Q: A lone tryptophan stands out in the site where an 81-residue minibinder is modelled against its target, an RNA-binding protein from Methanofollis.

The target: MEEIKVKKRHTIKKSEIARIRNALKDEIGNEETLFTSKSIEVVETTSAFSIYLVEKKPAFMAFEDWIFPTVRGAIEHPFAARRITIDSGAVPYVMNGADIMRPGIVAATPDIKKDRPCIIAEERYGKPLAVGIALYDAAELIALEKGKAVRTVHRVGDLIWNLEL

The starting binder: MSSDFDDLEREFQEALKEFQEAVRKRNGGGDVEFDSDDYSEAFEEYYDSRGDRDPAQERLVKVLFKFLDRLVDDDDRRRRR

Folding the sequences together gives this model.
């Protein structure tokens, strides 16, 4: 199995901070708690992911065409937007890399949007455990009877989670 | 605190392994490695079968969230050092 490695790490320019802040605002709406530091570092990796560090902690990431909190970032800085809630029975499958299948979804916030990032949280404890890309808008997702609803891209215990910085 | 966190991480990995073994046995293949598509299929089959949660499933959920509760605190301490 190929590991993800750090290729490059540097402080980002102020103009890039503004762009990233706006992108996060578009997804989660309450990005202010992620920008408590005057400087932000980016870690470019051997994968398609880039990890942004705030106060030396991985807070958000860039992947595909999106910028979104990491699971660690979402745990540290909770937000209500773009949320898929899964039944506790689904958690072990997701922890093993499963996509989010419709039968395991107990709730979705109305701002879930097709092809946009979302946070996956468990219903009992409420903590985030994965990030994915929604395959349907909120109304369509709830109306779905079975099949894949969210493509999982990042989860607790994956290579991104375990990246040595 | 650091050794307590390492114990929780080990417990999480053990619980994960136990769940993986239980799922493979349920699907008739204890030696076959499952990929993410296999787990997606097993995920949906779990809800189709209306099966009771087994002990490995329950343990993994509990250990994961205990681990996540402690992880935030430990990360803060490590980064300050």
């Amino acid at each position: 199995m190929e590991e993800i490695k750090v290729k490059k790490r540097h402080t980002i320019k102020k103009s890039e901070i503004a762009r990233i802040r706006n992108a996060l605002k578009d997804e989660i709406g309450n990005e202010e708690t992620l920008f408590t530091s005057k400087s932000i570092e980016v870690v470019e990796t051997t994968s398609a992911f880039s990890i942004y560090l705030v106060e030396k902690k991985p807070a958000f990431m860039a992947f595909e065409d999106w910028i979104f909190p990491t699971v660690r970032g979402a745990i540290e800085h909770p937000f209500a937007a773009r949320r898929i809630t899964i039944d506790s029975g689904a958690v072990p499958y997701v922890m093993n890399g499963a996509d989010i299948m419709r039968p395991g979804i107990v709730a979705a916030t109305p701002d879930i949007k097709k092809d946009r990032p979302c946070i996956i949280a468990e219903e009992r404890y409420g903590k985030p455990l994965a990030v994915g890309i929604a395959l349907y808008d909120a109304a369509e997702l709830i109306a779905l009877e079975k099949g894949k609803a969210v493509r999982t891209v990042h989860r607790v215990g994956d290579l991104i989670w375990n990246l040595e910085l | 605190m650091s050794s307590d966190f390492d114990d929780l991480e080990r417990e999480f990995q053990e619980a994960l392994k136990e769940f993986q073994e239980a799922v493979r046995k349920r699907n008739g293949g204890g030696d076959v490695e499952f990929d993410s598509d296999d787990y997606s299929e097993a995920f949906e089959e779990y809800y189709d079968s209306r099966g009771d949660r087994d002990p490995a499933q329950e343990r993994l959920v509990k250990v994961l969230f205990k681990f996540l509760d402690r992880l935030v605190d430990d990360d803060d301490r490590r980064r300050r050092r």

How do they meet?

A: Every structure and every shift in binding here is computed, with nothing measured at the bench. The binder's first two helices gather around target Tyr93, while its third runs from target Pro92 toward that tryptophan, Trp161. In each trial, the changed residues are the binder's and the partners they touch are the target's.

Q: Trial 1 changes Leu16 to Arg and Phe19 to Lys in helix 1, and Glu44 to Tyr in helix 2. Leu16 grazes Met95 and Asn96, Phe19 rests on Pro92 and Tyr93, and Glu44 meets Met101 and Pro103 and hydrogen-bonds to the Gly147 backbone. Does this hurt or help?

A: It hurts predicted binding badly. No reliable pose emerges, so there are no new contacts to read. Putting a charge against proline and tyrosine rings may be costly, but the changes cannot be separated.

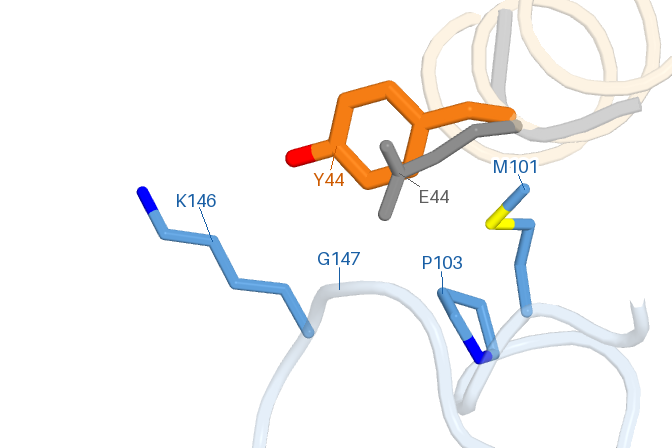
Binder Glu44 to Tyr is shown near target Met101, Pro103 and Gly147, with the old side chain gray, the new one orange and target residues blue. In every panel, a dashed line is a polar contact in that particular model; only those that persist from model to model count as bonds in the text.

Q: Trial 2 changes Leu16 to Phe, Gln20 to Glu and Leu64 to Ile. In helix 1, Leu16 brushes Met95 and Asn96, and Gln20 hydrogen-bonds to Asn96. In helix 3, Leu64 touches Met95 and Val156. What happens to binding?

A: Predicted binding decreases. Phe16 meets Asn96, Glu20 loses the hydrogen bond, and Ile64 trades Val156 for Val91. Binder Arg53 also loses its salt bridge to target Asp87. Glutamate lacks glutamine's hydrogen-bond donor, which may contribute.

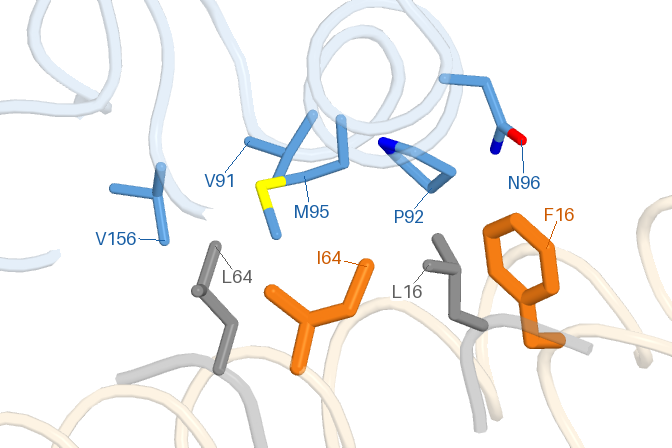
Binder Leu64 to Ile and Leu16 to Phe appear with target Val91, Met95, Asn96 and Val156.

Q: Trial 3 changes Phe43 to Met and Leu71 to Phe. Phe43, in helix 2, sits among Ala90, Tyr93, Ile100, Met101 and Gly104, and Leu71, in helix 3, touches Trp161. Where does this stand against the start?

A: Ahead in the predictions, so it becomes the working design. Met43 keeps all those partners except Gly104, and Phe71 reaches Arg72 as well as Trp161. Flexible methionine may fit the hydrophobic patch more easily, or the new ring may cover the flat arginine and tryptophan groups better.

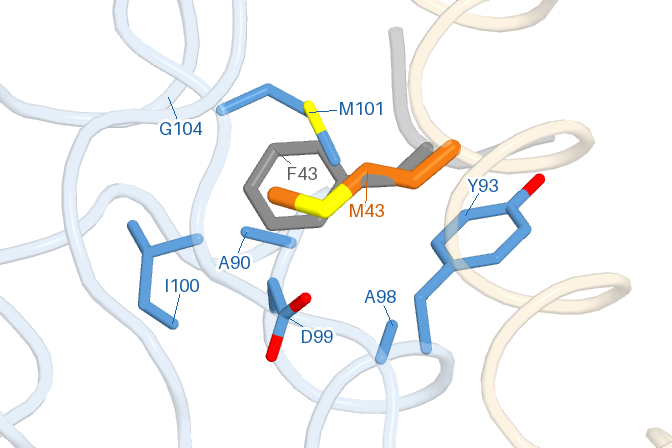
Binder Phe43 to Met is shown among target Ala90, Tyr93, Ile100 and Met101.

Q: Trial 4 changes Glu44 to Leu and Asp48 to Tyr in helix 2, and Val61 to Asn in helix 3. Glu44 now only skims Met101 and Gly147, Asp48 has no lasting partner, and Val61 nestles against Ser88, Val91 and Pro92. Worse or better?

A: Much worse, the predictions say, and the binder cannot be placed with confidence. A polar amide in valine's largely nonpolar niche is a plausible cause, though it is not tested alone.

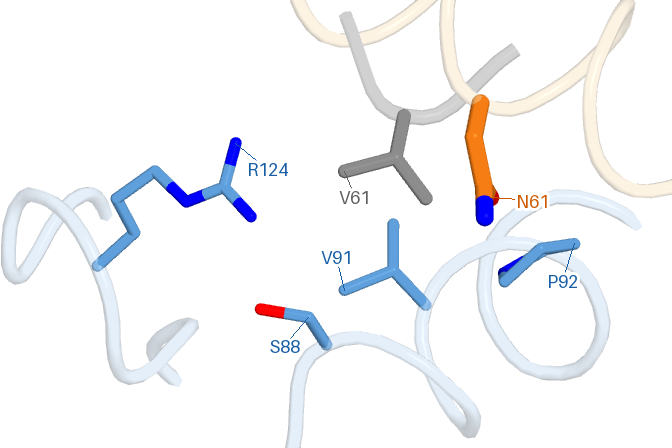
Binder Val61 to Asn is shown beside target Ser88, Val91 and Pro92.

Q: Trial 5 changes Leu60 to His and Leu68 to Val, both in helix 3. Leu60 lies on Pro92, and Leu68 on Val156 and Trp161. Does that hurt or help?

A: It hurts modelled binding. His60 keeps Pro92 and adds Met95, but Val68 reaches only Val156. Valine may be too short for the tryptophan, and it generally suits helices less well than leucine.

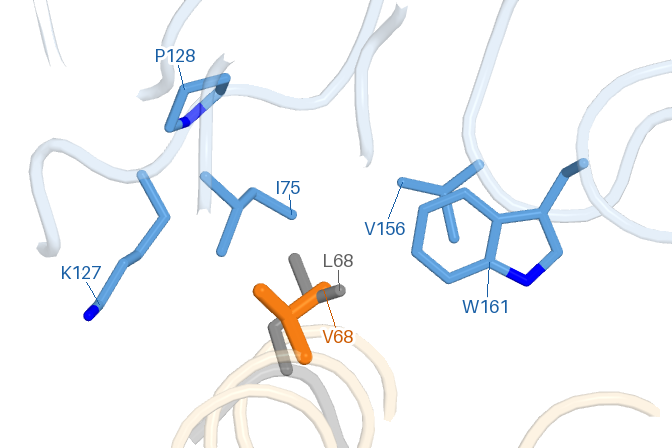
Binder Leu68 to Val appears with target Ile75, Val156 and Trp161.

Q: Trial 6 changes Phe67 to Met and Leu68 to Ala. Phe67 lightly touches Val156 and Trp161, the pair that Leu68 rests against. What does binding do?

A: It is predicted to fall. Met67 finds no stable partner, Ala68 meets Tyr125 instead, and contacts shift along helix 3. Removing bulk here probably lets the helix settle differently.

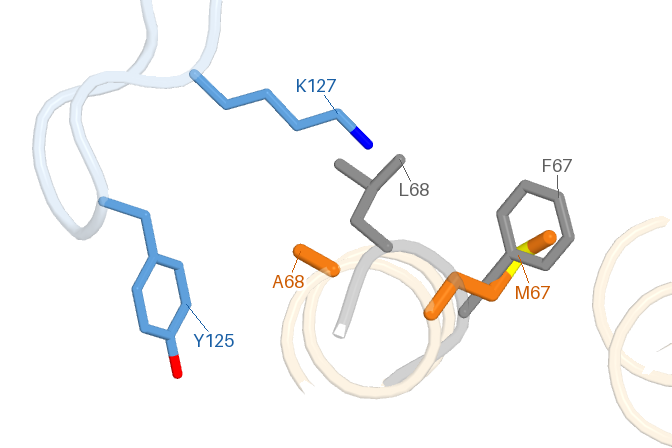
Binder Leu68 to Ala and Phe67 to Met appear near target Tyr125 and Lys127, with the old binder laid onto the new pose.

Q: Trial 7 changes Leu16 to Met and, in a loop, Arg53 to Lys. Leu16 grazes Met95 and Asn96, and Arg53 now just skims Ser88 and Gly89. Where does this variant stand?

A: Level with the working design in predicted binding, so neither change is kept. Met16 leans on Met95, while Lys53 holds no contact. Both changes preserve the chemistry of marginal positions, which may be why little happens.

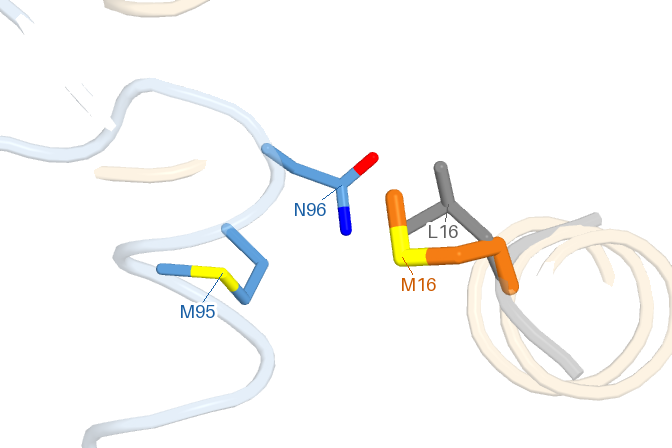
Binder Leu16 to Met is shown beside target Met95 and Asn96.

Q: Trial 8 changes Leu16 to Gln, Tyr39 to His and Val61 to Ile. Leu16 brushes Met95 and Asn96, Tyr39 in helix 2 covers Asn96 and Ala98, and Val61 meets Ser88, Val91 and Pro92. Is binding worse or better?

A: Worse, by prediction. Gln16 hydrogen-bonds to the Met95 backbone, His39 keeps both partners, and Ile61 loses Val91. The smaller, more polar histidine may cover its patch less well, but these contacts do not single out a cause.

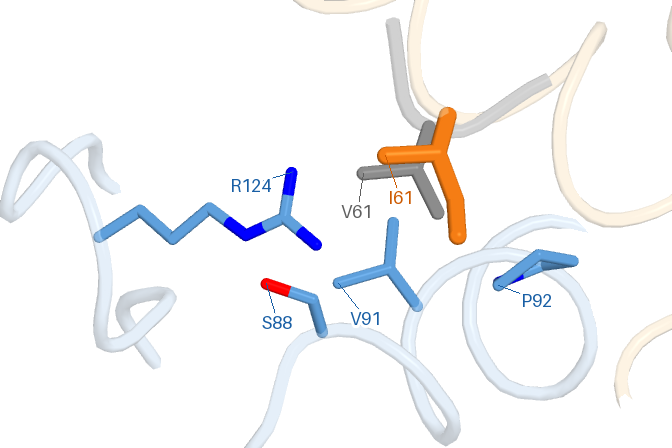
Binder Val61 to Ile appears with target Ser88, Val91 and Pro92.

Q: Trial 9 changes Ala42 to Gly, Leu68 to Arg and Phe71 back to Leu. Ala42, in helix 2, touches Tyr93, Leu68 touches Val156 and Trp161, and Phe71 touches Arg72 and Trp161. Does this hurt or help?

A: It hurts computed binding greatly. Gly42 hardly reaches Tyr93, Arg68 lies against Tyr125 and Lys127, and Leu71 meets Ile75. Likely costs include the lost tryptophan contacts, a positive charge beside lysine, and a helix loosened by glycine.

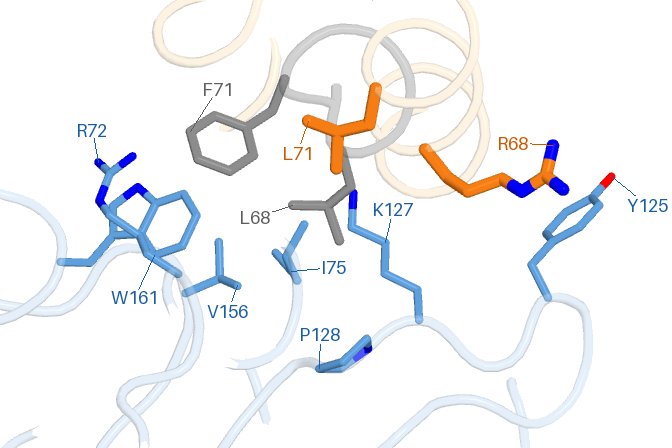
Binder Leu68 to Arg and Phe71 to Leu are shown with target Ile75, Tyr125, Lys127 and Trp161.

Q: Trial 10 changes Phe12 to Leu in helix 1, and Gln57 to Met and Phe65 to Leu in helix 3. Phe12 has no regular partner. Gln57 touches Pro92 and hydrogen-bonds to the Gly89 backbone, and Phe65 contacts Glu122, Tyr125, Lys127 and Leu129. What happens to binding?

A: Predicted binding increases, and all three changes join the working design. Leu12 stays clear of the target, Met57 lies on Gly89 and Pro92 without the hydrogen bond, and Leu65 keeps every partner but Leu129. Methionine may suit that glycine and proline surface, or leucine may seat the helix better. No single change can take the credit.

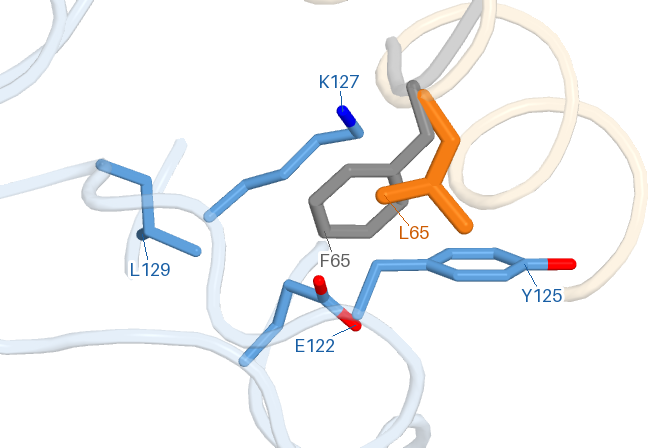
Binder Phe65 to Leu is shown among target Glu122, Tyr125, Lys127 and Leu129.

Q: Trial 11 changes Ser40 to Glu, Leu64 to Met and Val72 to Ala. Ser40, in helix 2, touches Ala98 and hydrogen-bonds to the Asp99 backbone. In helix 3, Leu64 rests on Met95 and Val72 on Ile75. Where does this stand?

A: Behind the working design, as modelled. Glu40 gains a salt bridge to Lys148 but loses the backbone bond and approaches negatively charged Asp99. Met64 adds Val156, while Ala72 scarcely reaches Ile75. Repulsion and lost packing may outweigh the gains.

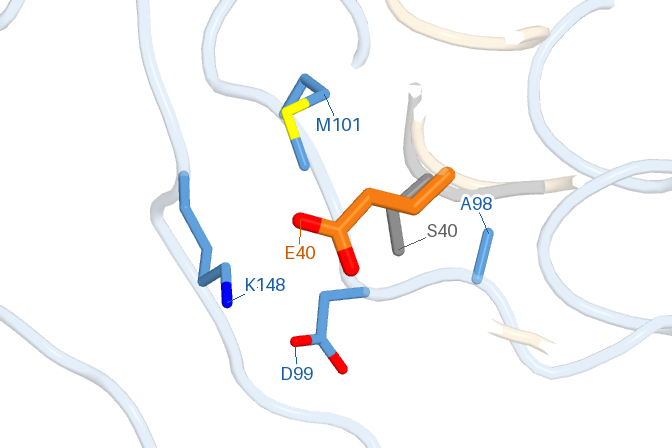
Binder Ser40 to Glu appears with target Ala98, Asp99, Met101 and Lys148.

Q: Trial 12 changes Tyr39 to Phe, Tyr46 to Leu and Val72 to Thr. Along helix 2, Tyr39 covers Asn96 and Ala98, and Tyr46 covers Gly89 and Tyr93. Val72 meets Ile75. Worse or better?

A: Far worse is the prediction. Phe39 loses Ala98, Leu46 loses Gly89, and Thr72 only brushes Ile75 and Lys127. Thinner packing in several places probably adds up.

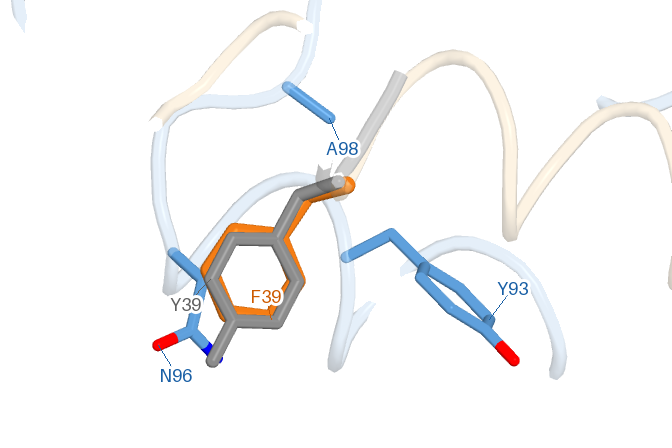
Binder Tyr39 to Phe is shown beside target Tyr93, Asn96 and Ala98.

Q: Trial 13 changes Gln20 to Glu, Ser36 to Pro and Phe71 to Tyr. Gln20 hydrogen-bonds to Asn96, Ser36 in helix 2 touches Gly97, and Phe71 now contacts Arg72, Ile75 and Trp161. Does it hurt or help?

A: It hurts predicted binding severely. Glu20 loses Asn96, although Pro36 keeps Gly97 and Tyr71 keeps its partners, adding a hydrogen bond to Arg72. Glu20 also features in trial 2, making it a suspect, but proline's rigidity or the cost of burying a hydroxyl could matter too.

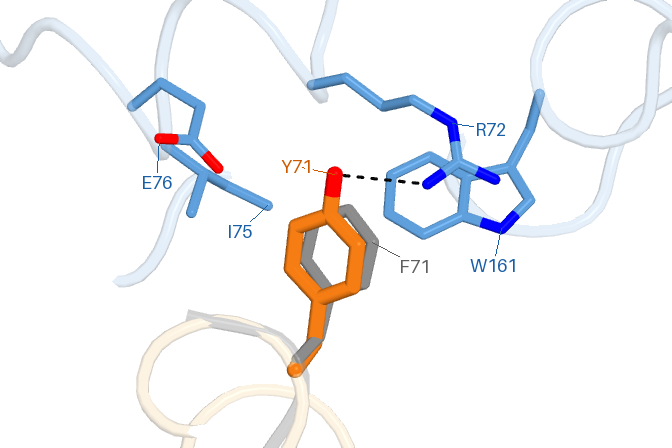
Binder Phe71 to Tyr is shown among target Arg72, Ile75, Glu76 and Trp161.

Q: Trial 14 changes Leu16 to Gln and Tyr47 to Phe. Leu16 now rests on Met95. Tyr47, in helix 2, lies against Asp87, Pro103 and Gly104, and hydrogen-bonds to Asp87 and the Ala90 backbone. What becomes of binding?

A: It is expected to stay put, and the working design stands. Gln16 hydrogen-bonds to Asn96 and the Met95 backbone. Phe47 gives up the hydroxyl's bonds but retains the ring's packing. Either the ring does most of the work or Gln16 compensates.

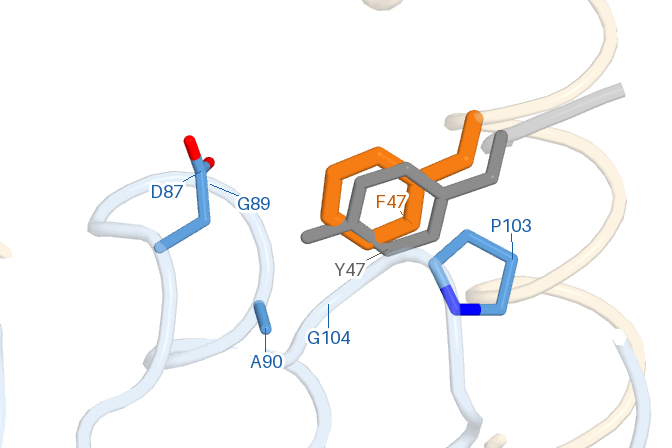
Binder Tyr47 to Phe appears with target Asp87, Ala90, Pro103 and Gly104.

Q: Trial 15 pairs Tyr47 to Phe with Phe67 to Tyr. Tyr47 starts with those same contacts, and Phe67 now leans on Trp161. Where does the pair stand?

A: Level with the working design in the predictions, and it is not carried forward. Phe47 again keeps the packing, and Tyr67 adds a hydrogen bond to Trp161. The Tyr47 hydroxyl looks dispensable, though compensation remains possible.

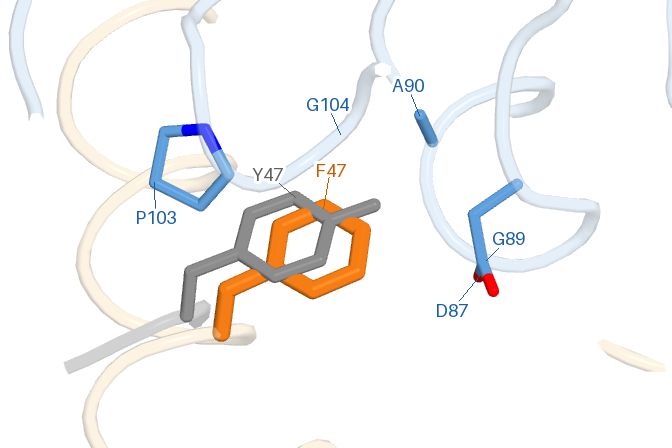
Binder Tyr47 to Phe is shown near target Asp87, Gly89, Ala90 and Pro103.

Q: Trial 16 changes Ser36 to Gly, Asp48 to Leu and Leu68 to Lys. Ser36 touches Gly97, Asp48 has no settled contact, and Leu68 now lies along Lys127. Worse or better?

A: Much worse, as computed. Gly36 makes only glancing contacts, Leu48 reaches Lys146, and Lys68 stays against Lys127 while hydrogen-bonding to the Pro128 backbone. As in trial 9, a positive charge beside the target's lysine and a glycine in helix 2 could both be costly.

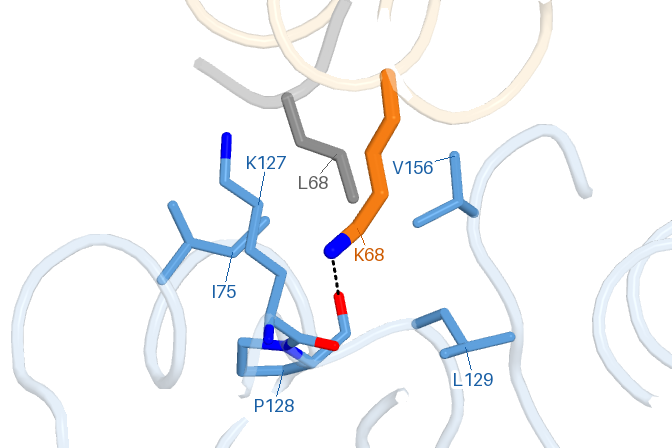
Binder Leu68 to Lys appears with target Lys127, Pro128 and Val156.

Q: Trial 17 changes Tyr39 to Thr, Val61 to Tyr and Leu65 to Arg. Tyr39 covers Asn96 and Ala98, Val61 meets Ser88, Val91 and Pro92, and Leu65 meets Glu122, Tyr125 and Lys127. Does that hurt or help?

A: It hurts predicted binding sharply, leaving no trustworthy arrangement to inspect. Tyrosine may overfill valine's niche, while threonine removes a broad ring and arginine adds charge.

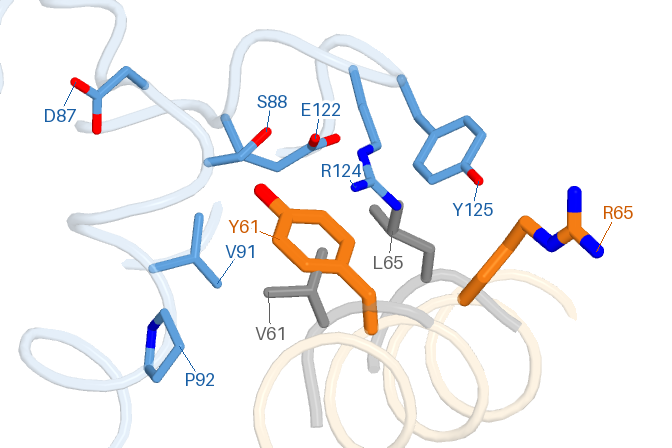
Binder Val61 to Tyr and Leu65 to Arg are shown with target Ser88, Val91, Pro92, Glu122 and Tyr125.

Q: Trial 18 changes Leu16 to Gln and Val61 to Ile. Leu16 sits on Met95, and Val61 against Ser88, Val91 and Pro92. What happens to binding?

A: Modelled binding holds about steady, so neither is kept. Gln16 hydrogen-bonds to Asn96 and the Met95 backbone, and Ile61 retains Ser88 and Pro92. Since this pair is tolerated, His39 becomes the likelier cause of the decline in trial 8, although the working design differs between the two.

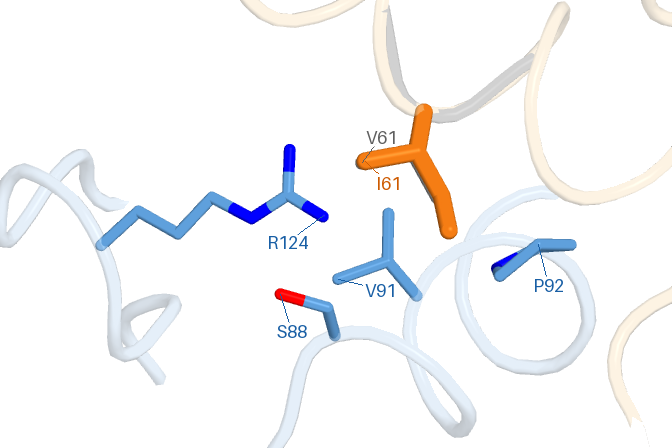
Binder Val61 to Ile is shown beside target Ser88, Val91, Pro92 and Arg124.

Q: Which design is best overall?

A: The one from trial 10, which carries Phe12 to Leu, Phe43 to Met, Gln57 to Met, Phe65 to Leu and Leu71 to Phe. It is predicted to bind far better than the start, with a confidently modelled interface.

Its sequence: MSSDFDDLERELQEALKEFQEAVRKRNGGGDVEFDSDDYSEAMEEYYDSRGDRDPAMERLVKVLLKFLDRFVDDDDRRRRR

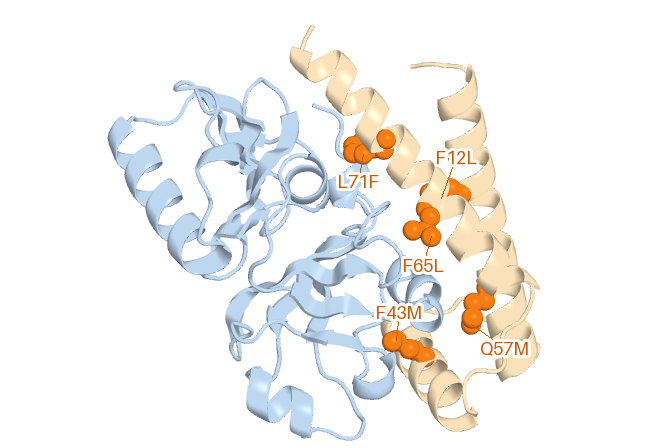
The whole final complex is shown with the target pale blue, the binder pale orange and the side chains that differ from the start as orange spheres.

Q: What does this target want from a binder?

A: The predictions favor broad, mostly nonpolar cover from target Gly89 to Met101. On the binder, that means Phe19, Ala42, Met43 and Tyr46 around target Tyr93, with Met57, Leu60 and a compact aliphatic residue at 61 around target Pro92. They also favor keeping binder Tyr39, an aromatic ring at 47, and the neutral hydrogen-bonders Gln20 and Ser40. Binder position 16 appears more forgiving.

Further along helix 3, they favor leucines at 64, 65 and 68, Val72 against target Ile75, and Phe71 against target Arg72 and Trp161. Because the changes come in groups, each preference is an inference. Designs fare worse in the predictions when the binder carries glutamate at 20 or 40, glycine in helix 2, a polar or bulky residue at 61, or a shortened or positively charged side chain at 68.